Substitutions in a nanobody against a butterfly fatty-acid binding protein

The starting design is a nanobody (VHH) modelled as sitting on its target mainly through its CDR3 loop. The target is a cytosolic fatty-acid binding proteins domain-containing protein from Papilionidae, and the sequence shown may be one domain of it. All structures and effects described here come from computation, and none has been measured in an experiment.

Target sequence: MAFYGKVFAVEKDENYEAFVKSMGIPEDKQKNLLEYKPTQKIAKNGDEYTVTVGTKNGERVYNFKSGIEFASTIRDQPAKITVTVDGNKMTQVVKFDIGLTLTLKKEYTDDTLTEEISHNGWDGVARRFYKAQ

Starting design: EVQLVESGGGLVQAGGSLRLFCAASGFTLSGMLVAWLRQAPGKRREWVALIKYDGIIEYADSVKDRFTISRDNAKNTVSLQMNSLKPEDTAIYFCARYVFFYGWLWGQGTQVTVSS

The two are predicted to dock like this:
Amino acid sequence: MAFYGKVFAVEKDENYEAFVKSMGIPEDKQKNLLEYKPTQKIAKNGDEYTVTVGTKNGERVYNFKSGIEFASTIRDQPAKITVTVDGNKMTQVVKFDIGLTLTLKKEYTDDTLTEEISHNGWDGVARRFYKAQ
Amino acid sequence: EVQLVESGGGLVQAGGSLRLFCAASGFTLSGMLVAWLRQAPGKRREWVALIKYDGIIEYADSVKDRFTISRDNAKNTVSLQMNSLKPEDTAIYFCARYVFFYGWLWGQGTQVTVSS
């Protein structure tokens, strides 16, 4: 599929500020998350996927197989992540030890990525829209 | 200023009861994940009870049926009712909230000492 190997950058958001506020972060620290605009690239090699996340501070790389849970660390917090791939759609579920679950639903076209963001402590949904560079 | 302030600790005899309070200032506790943790001398910090974003409550096995967590939205507080106290419940008790990507934020704690 044509979206593999492309670098996608955040173009716009919907309801993202409400999502950030829903996370319980002190107001003085929310600015970093509001300004967080990563790039994403996904590559496929057989049944293994590689995601490269680009930030102003460098790159983060992780690997997964569809539907196979793996342990990870997000800002030093232990987490378990499952990514399920269905064609151009991907669902990423991040489970923290305390029962908090973050869900990212991604849909690709040839030149766009739409990311829908929710968690089990919030009734809302946020969206991030990415464009291929 | 954002703070969590614990109170209600003290000395109590085994078999007795004590109620701890956690007051938030600079932010609202309603709808947030809030927990009580404790740290006994020489031990690492462990959780005791929590109230989740969705209102579901969980307890550590060691305190189940003896401790009750509750939230008072009008007073912006969370409390921990502790019954049938044992010497092994002796610890500094911390009220805390879990924040995505930043972990636990808590105050200085309140001492609970259970004498035999």

Residues are numbered sequentially along each chain, without an antibody numbering scheme. In the binder's CDR3, Y98 hydrogen-bonds to target Q77 and lies against I98 and L100, while V99 meets target G24 and I25. Binder F100 sits among target M23, F96, L100 and H119, binder F101 touches target M23, L33, I74 and R75, and binder Y102 rests on target I25 and K29. The binder's L33, W47 and W104 also gather around target I98, and its Y53 reaches target G121. Each step alters the incumbent, meaning the best design so far, and is compared with it.

The first step is Y53H/V99S, and computed binding goes down. In the binder, a smaller, more polar ring replaces the CDR2 tyrosine on target G121, and a hydroxyl group replaces the nonpolar valine branch on target G24 and I25. The variant cannot be placed reliably, and neither substitution can be blamed alone. The starting design stays.

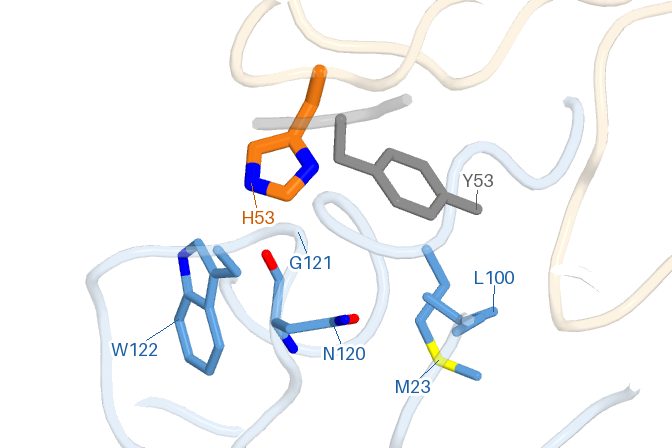
Y53H is laid onto the earlier pose near target L100, N120 and G121, with the old side chain gray, the new one orange and target residues blue. Dashes in these pictures mark polar contacts in a single prediction; the text goes by what most predictions agree on, which may be fewer bonds.

Y98T, in CDR3, is predicted to bind more weakly and is dropped. The tyrosine offers both a hydrogen bond to target Q77 and a broad ring for target I98 and L100. Threonine keeps a hydroxyl but is probably too short to do both jobs, although there is no dependable pose to confirm this.

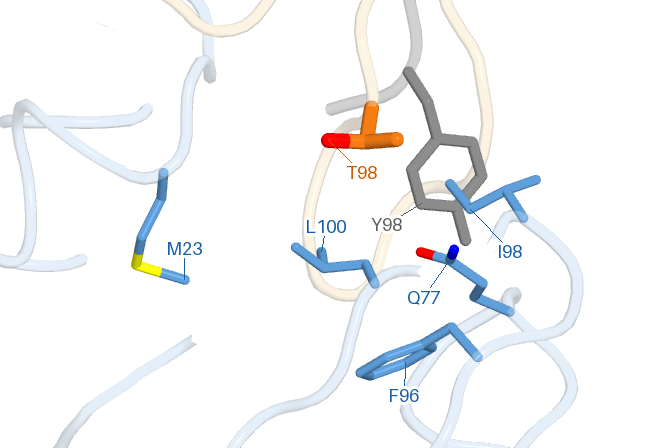
Y98T is shown with target Q77, F96, I98 and L100.

With F100I, also in CDR3, computed binding goes up sharply. The isoleucine keeps target M23, F96 and L100 as neighbours, gives up H119, and adds Q77 and I98. Elsewhere, binder Y53 leaves target G121 to lie against I98 and form a backbone-to-backbone hydrogen bond with it, and binder F101 reaches target Q77. Binder Y98 loses target L100, and binder V99 loses target G24. A compact, branched hydrocarbon may fit this nonpolar patch better than a ring, letting the neighbouring loop settle. The F100I design becomes the incumbent.

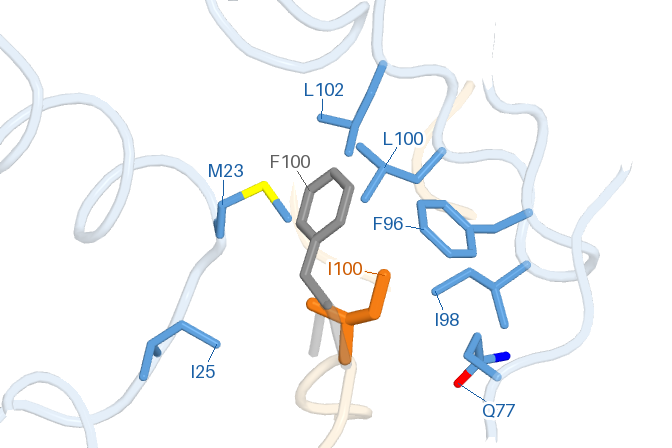
F100I is shown among target M23, Q77, F96, I98 and L100.

Y102F leaves computed binding about the same, so the tyrosine is kept. In the incumbent, this CDR3 residue lies on target I25 and K29 and hydrogen-bonds to the K29 backbone. Phenylalanine loses that bond, keeps both neighbours and adds target L33. The ring seems to matter more than its hydroxyl, or the added contact may offset the loss.

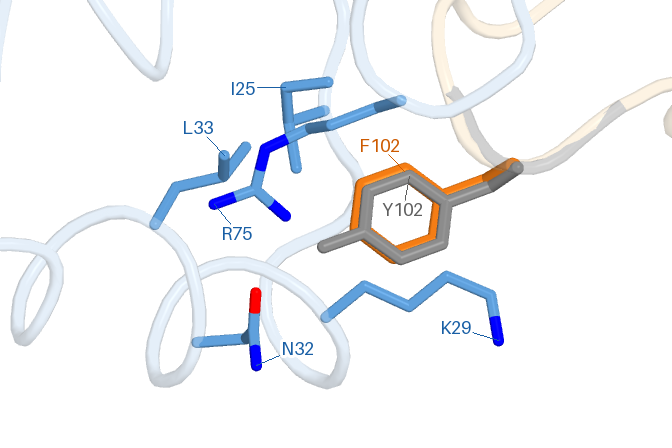
Y102F is shown beside target I25, K29 and L33.

The predicted effect of I100K is strongly negative. Binder I100 is surrounded by target M23, Q77, F96, I98 and L100, a mostly hydrophobic set, and the lysine variant finds no reliable pose. A likely reason is the cost of stripping water from a charged group where no opposite charge compensates. Isoleucine stays.

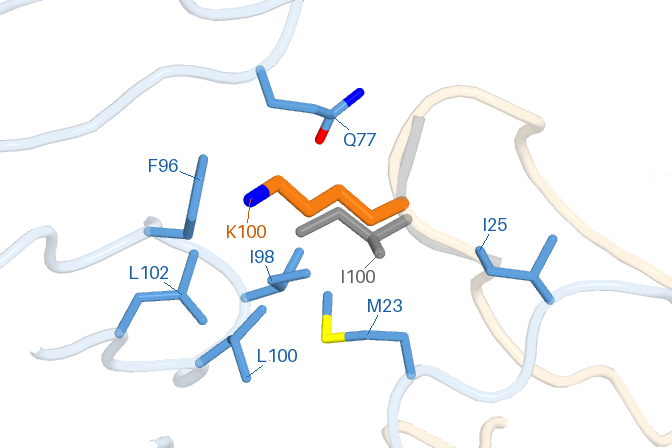
I100K is shown among target M23, Q77, F96, I98 and L100.

R97H, at the start of CDR3, makes essentially no difference to predicted binding and is not adopted. Both residues hydrogen-bond to the backbone of target G24, though only arginine also rests against it. That extra touch appears to contribute little.

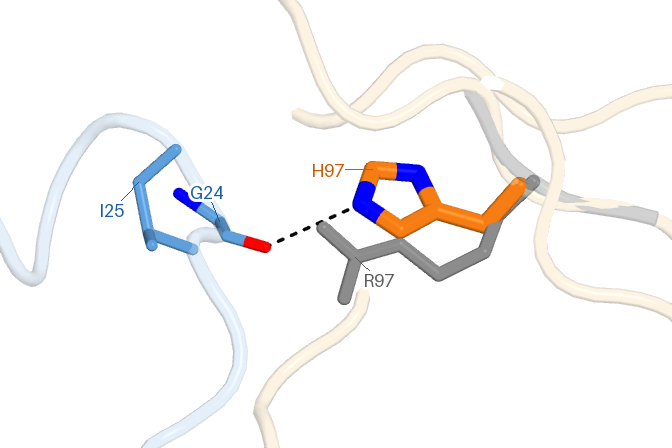
R97H is shown next to target G24 and I25.

The next step is L33Q/F101T, which is predicted to bind far more weakly. Binder L33, in CDR1, touches target I98, and binder F101, in CDR3, spreads over target I74, R75, Q77 and F96. Both substitutions trade hydrophobic surface for a polar group, which plausibly suits these sites poorly. The variant has no trustworthy pose, the two effects cannot be separated here, and the incumbent stands.

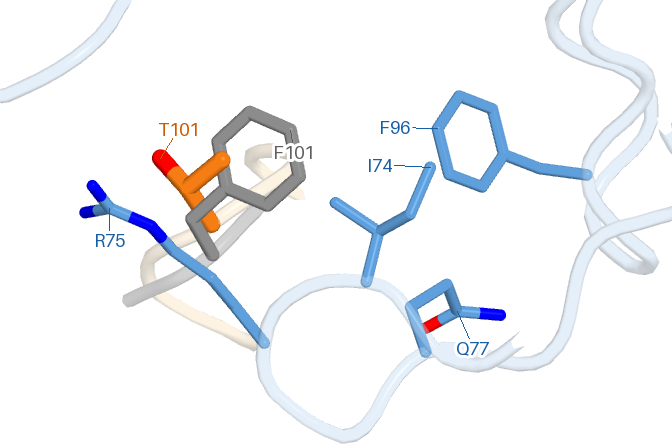
F101T is shown with target I74, R75, Q77 and F96.

Y53D sends computed binding down steeply and is rejected. The incumbent's CDR2 tyrosine lies across target I98, G99 and L100 while its backbone bonds to that of I98. Aspartate could in principle make the same backbone bond, so the loss of the ring, or a charge beside nonpolar residues, is the likelier cause. Where this variant would sit is uncertain.

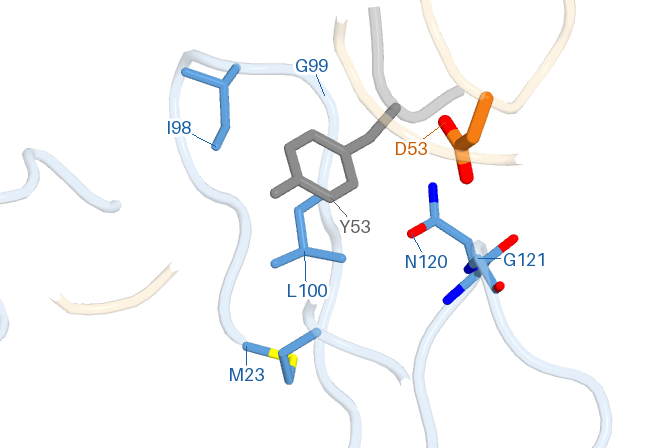
Y53D is laid onto the earlier pose near target I98, G99 and L100.

At the same position, Y53W has a negative predicted effect. The pose shifts: tryptophan lies on target L100, N120 and G121 and bonds to the N120 backbone, in place of the backbone pairing with I98. Binder Y98 gains target F96 and L100, and binder V99 gains target M23, but binder I100 loses target Q77 and I98, and binder F101 also loses Q77. The larger ring seems to be accommodated at the expense of a better overall fit, and tyrosine remains.

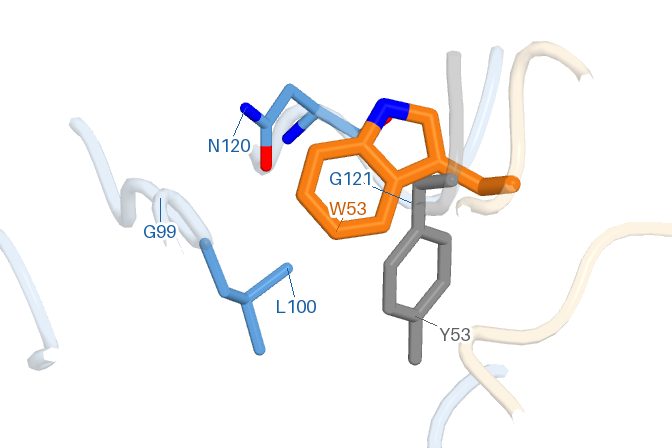
Y53W is shown with the old binder laid onto the new pose, near target G99, L100, N120 and G121.

F101Q is predicted to bind much more weakly and is set aside. Glutamine puts a flexible, polar amide where the binder's ring covers target I74, R75, Q77 and F96, and no convincing pose emerges. This single substitution suggests that the ring is important, and that its removal could account for much of the drop with L33Q/F101T.

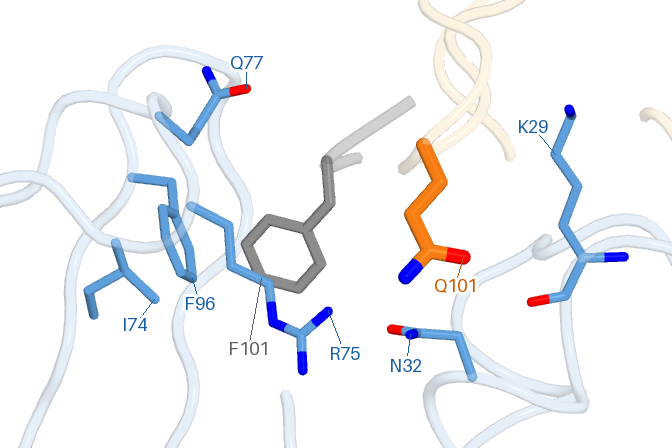
F101Q is laid onto the earlier pose near target I74, R75, Q77 and F96.

With K52E/Y98V, computed binding goes down by a large margin, and the incumbent is unchanged. Binder K52, in CDR2, leans on target I98, as does binder Y98, which also touches and hydrogen-bonds to target Q77. The variant cannot be positioned with confidence. Valine lacks the tyrosine's reach and hydroxyl, in keeping with the Y98T result, but the charge reversal may contribute too.

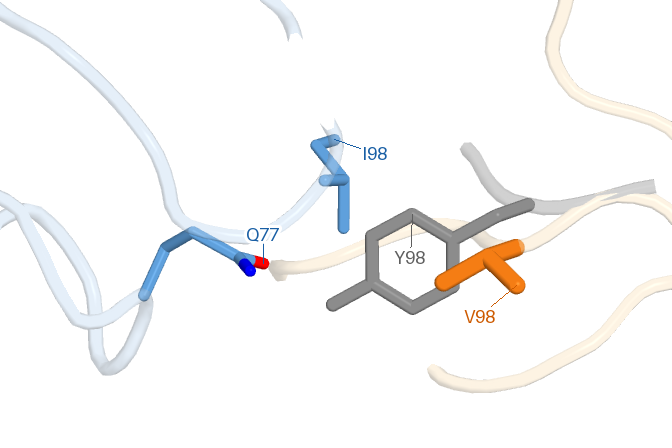
Y98V is laid onto the earlier pose beside target Q77 and I98.

L33F, in CDR1, is predicted to bind more tightly. Both side chains rest on target I98, and a new backbone-to-backbone hydrogen bond appears between binder D54 and target G99. The broader ring may cover the isoleucine more fully and help seat CDR2 against the same target loop. L33F joins F100I in the incumbent.

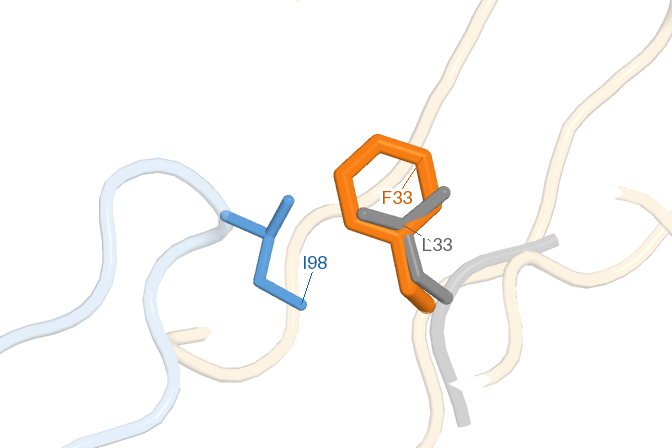
L33F is shown with target I98.

For Y102G the predicted effect is negative, and it is discarded. The tyrosine's contacts with target I25 and K29 disappear, including its hydrogen bond, and glycine only grazes target P26. Binder V99 regains target G24, but binder R97 loses its bond to that residue's backbone. Set beside the neutral Y102F, this points to the ring as the useful part, although glycine may also loosen the loop.

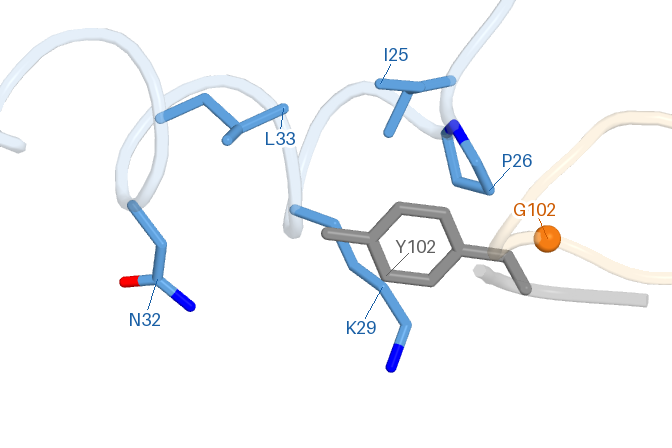
Y102G is shown near target I25, P26 and K29.

Y98N/Y102I brings computed binding down sharply, so both CDR3 tyrosines stay. Asparagine loses the hydrogen bond to target Q77 and hardly reaches I98. Isoleucine still meets target K29 but loses I25 and the bond to the K29 backbone. Both replacements look too short for their sites, though their shares of the loss are unknown.

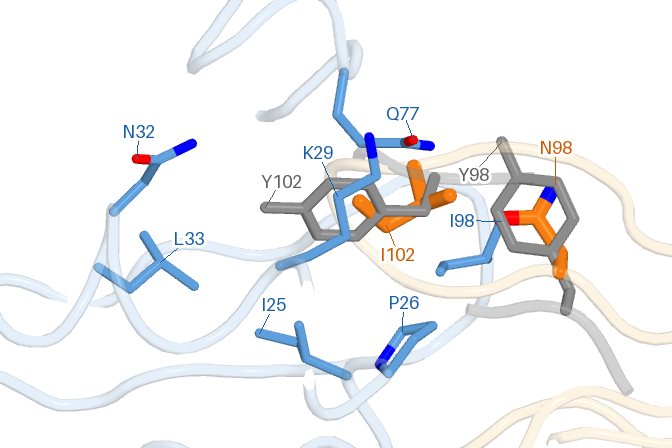
Y98N and Y102I are shown with target I25, K29, Q77 and I98.

The CDR1 pair T28P/G31R has a positive predicted effect. Where glycine only brushes target G121, arginine lies against it and forms a salt bridge with target D123. Binder K52 gains a hydrogen bond to the backbone of target D97, while the bond between binder D54 and target G99 is lost. Binder position 28 has no consistent target contact before or after. The salt bridge is an appealing explanation, but proline could also help by shaping the loop, and neither is tested alone. Both enter the incumbent.

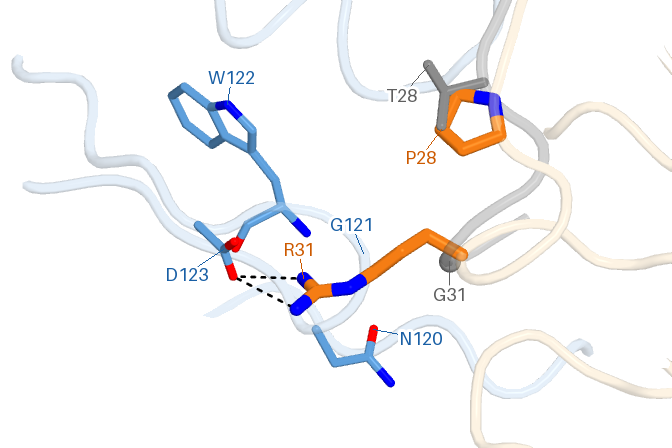
T28P and G31R are shown with target N120, G121, W122 and D123.

R31Y/K52Y is predicted to bind far more weakly and is not kept. The new tyrosines still touch target G121 and I98, respectively, but the salt bridge to target D123 and the bond to the D97 backbone are gone. Binder I100 also exchanges a contact with target L100 for one with M23. Aromatic bulk apparently cannot replace these polar interactions, though the step does not show which loss matters more.

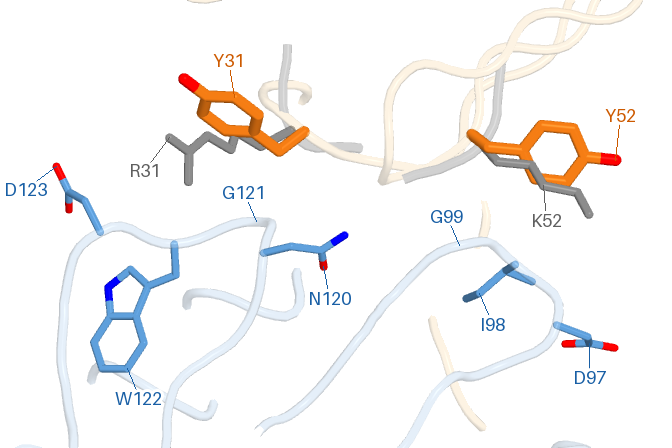
R31Y and K52Y are shown with target D97, I98, G121 and D123.

The best design overall carries T28P/G31R/L33F/F100I and is predicted to bind far more tightly than the starting design. Its modelled interface is only moderately certain, and it leaves the binder's framework E1 close to the like charge of target E27.

Final design: EVQLVESGGGLVQAGGSLRLFCAASGFPLSRMFVAWLRQAPGKRREWVALIKYDGIIEYADSVKDRFTISRDNAKNTVSLQMNSLKPEDTAIYFCARYVIFYGWLWGQGTQVTVSS

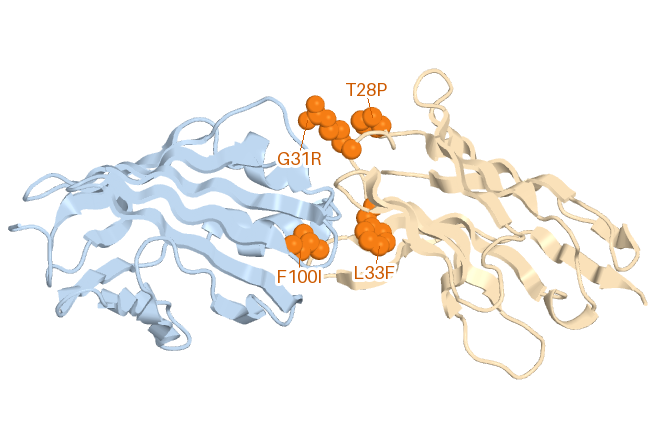
The whole final complex is shown with the target pale blue, the binder pale orange and the side chains that differ from the start as orange spheres.

For this target, the predictions favor a binder that surrounds target I98 and covers the nearby F96 and L100 with well-fitted nonpolar side chains. In the binder, that means isoleucine over phenylalanine at 100, phenylalanine over leucine at 33, and phenylalanine at 101. Tyrosine is preferred at binder 98, where it reaches target Q77, and at binder 53, where it lies along target I98 to L100. Binder 102 favors an aromatic ring against target I25 and K29, with the hydroxyl optional, and binder 97 accepts arginine or histidine as a partner for the target G24 backbone.

Around that core, the predictions favor arginine at binder 31, facing target D123, together with proline at 28, and lysine at binder 52, facing the target D97 backbone, although this evidence comes only from paired substitutions. They argue against a charge at binder 53 or 100, a ring as large as tryptophan at 53, and short or polar non-aromatic replacements for the rings at 98, 101 and 102.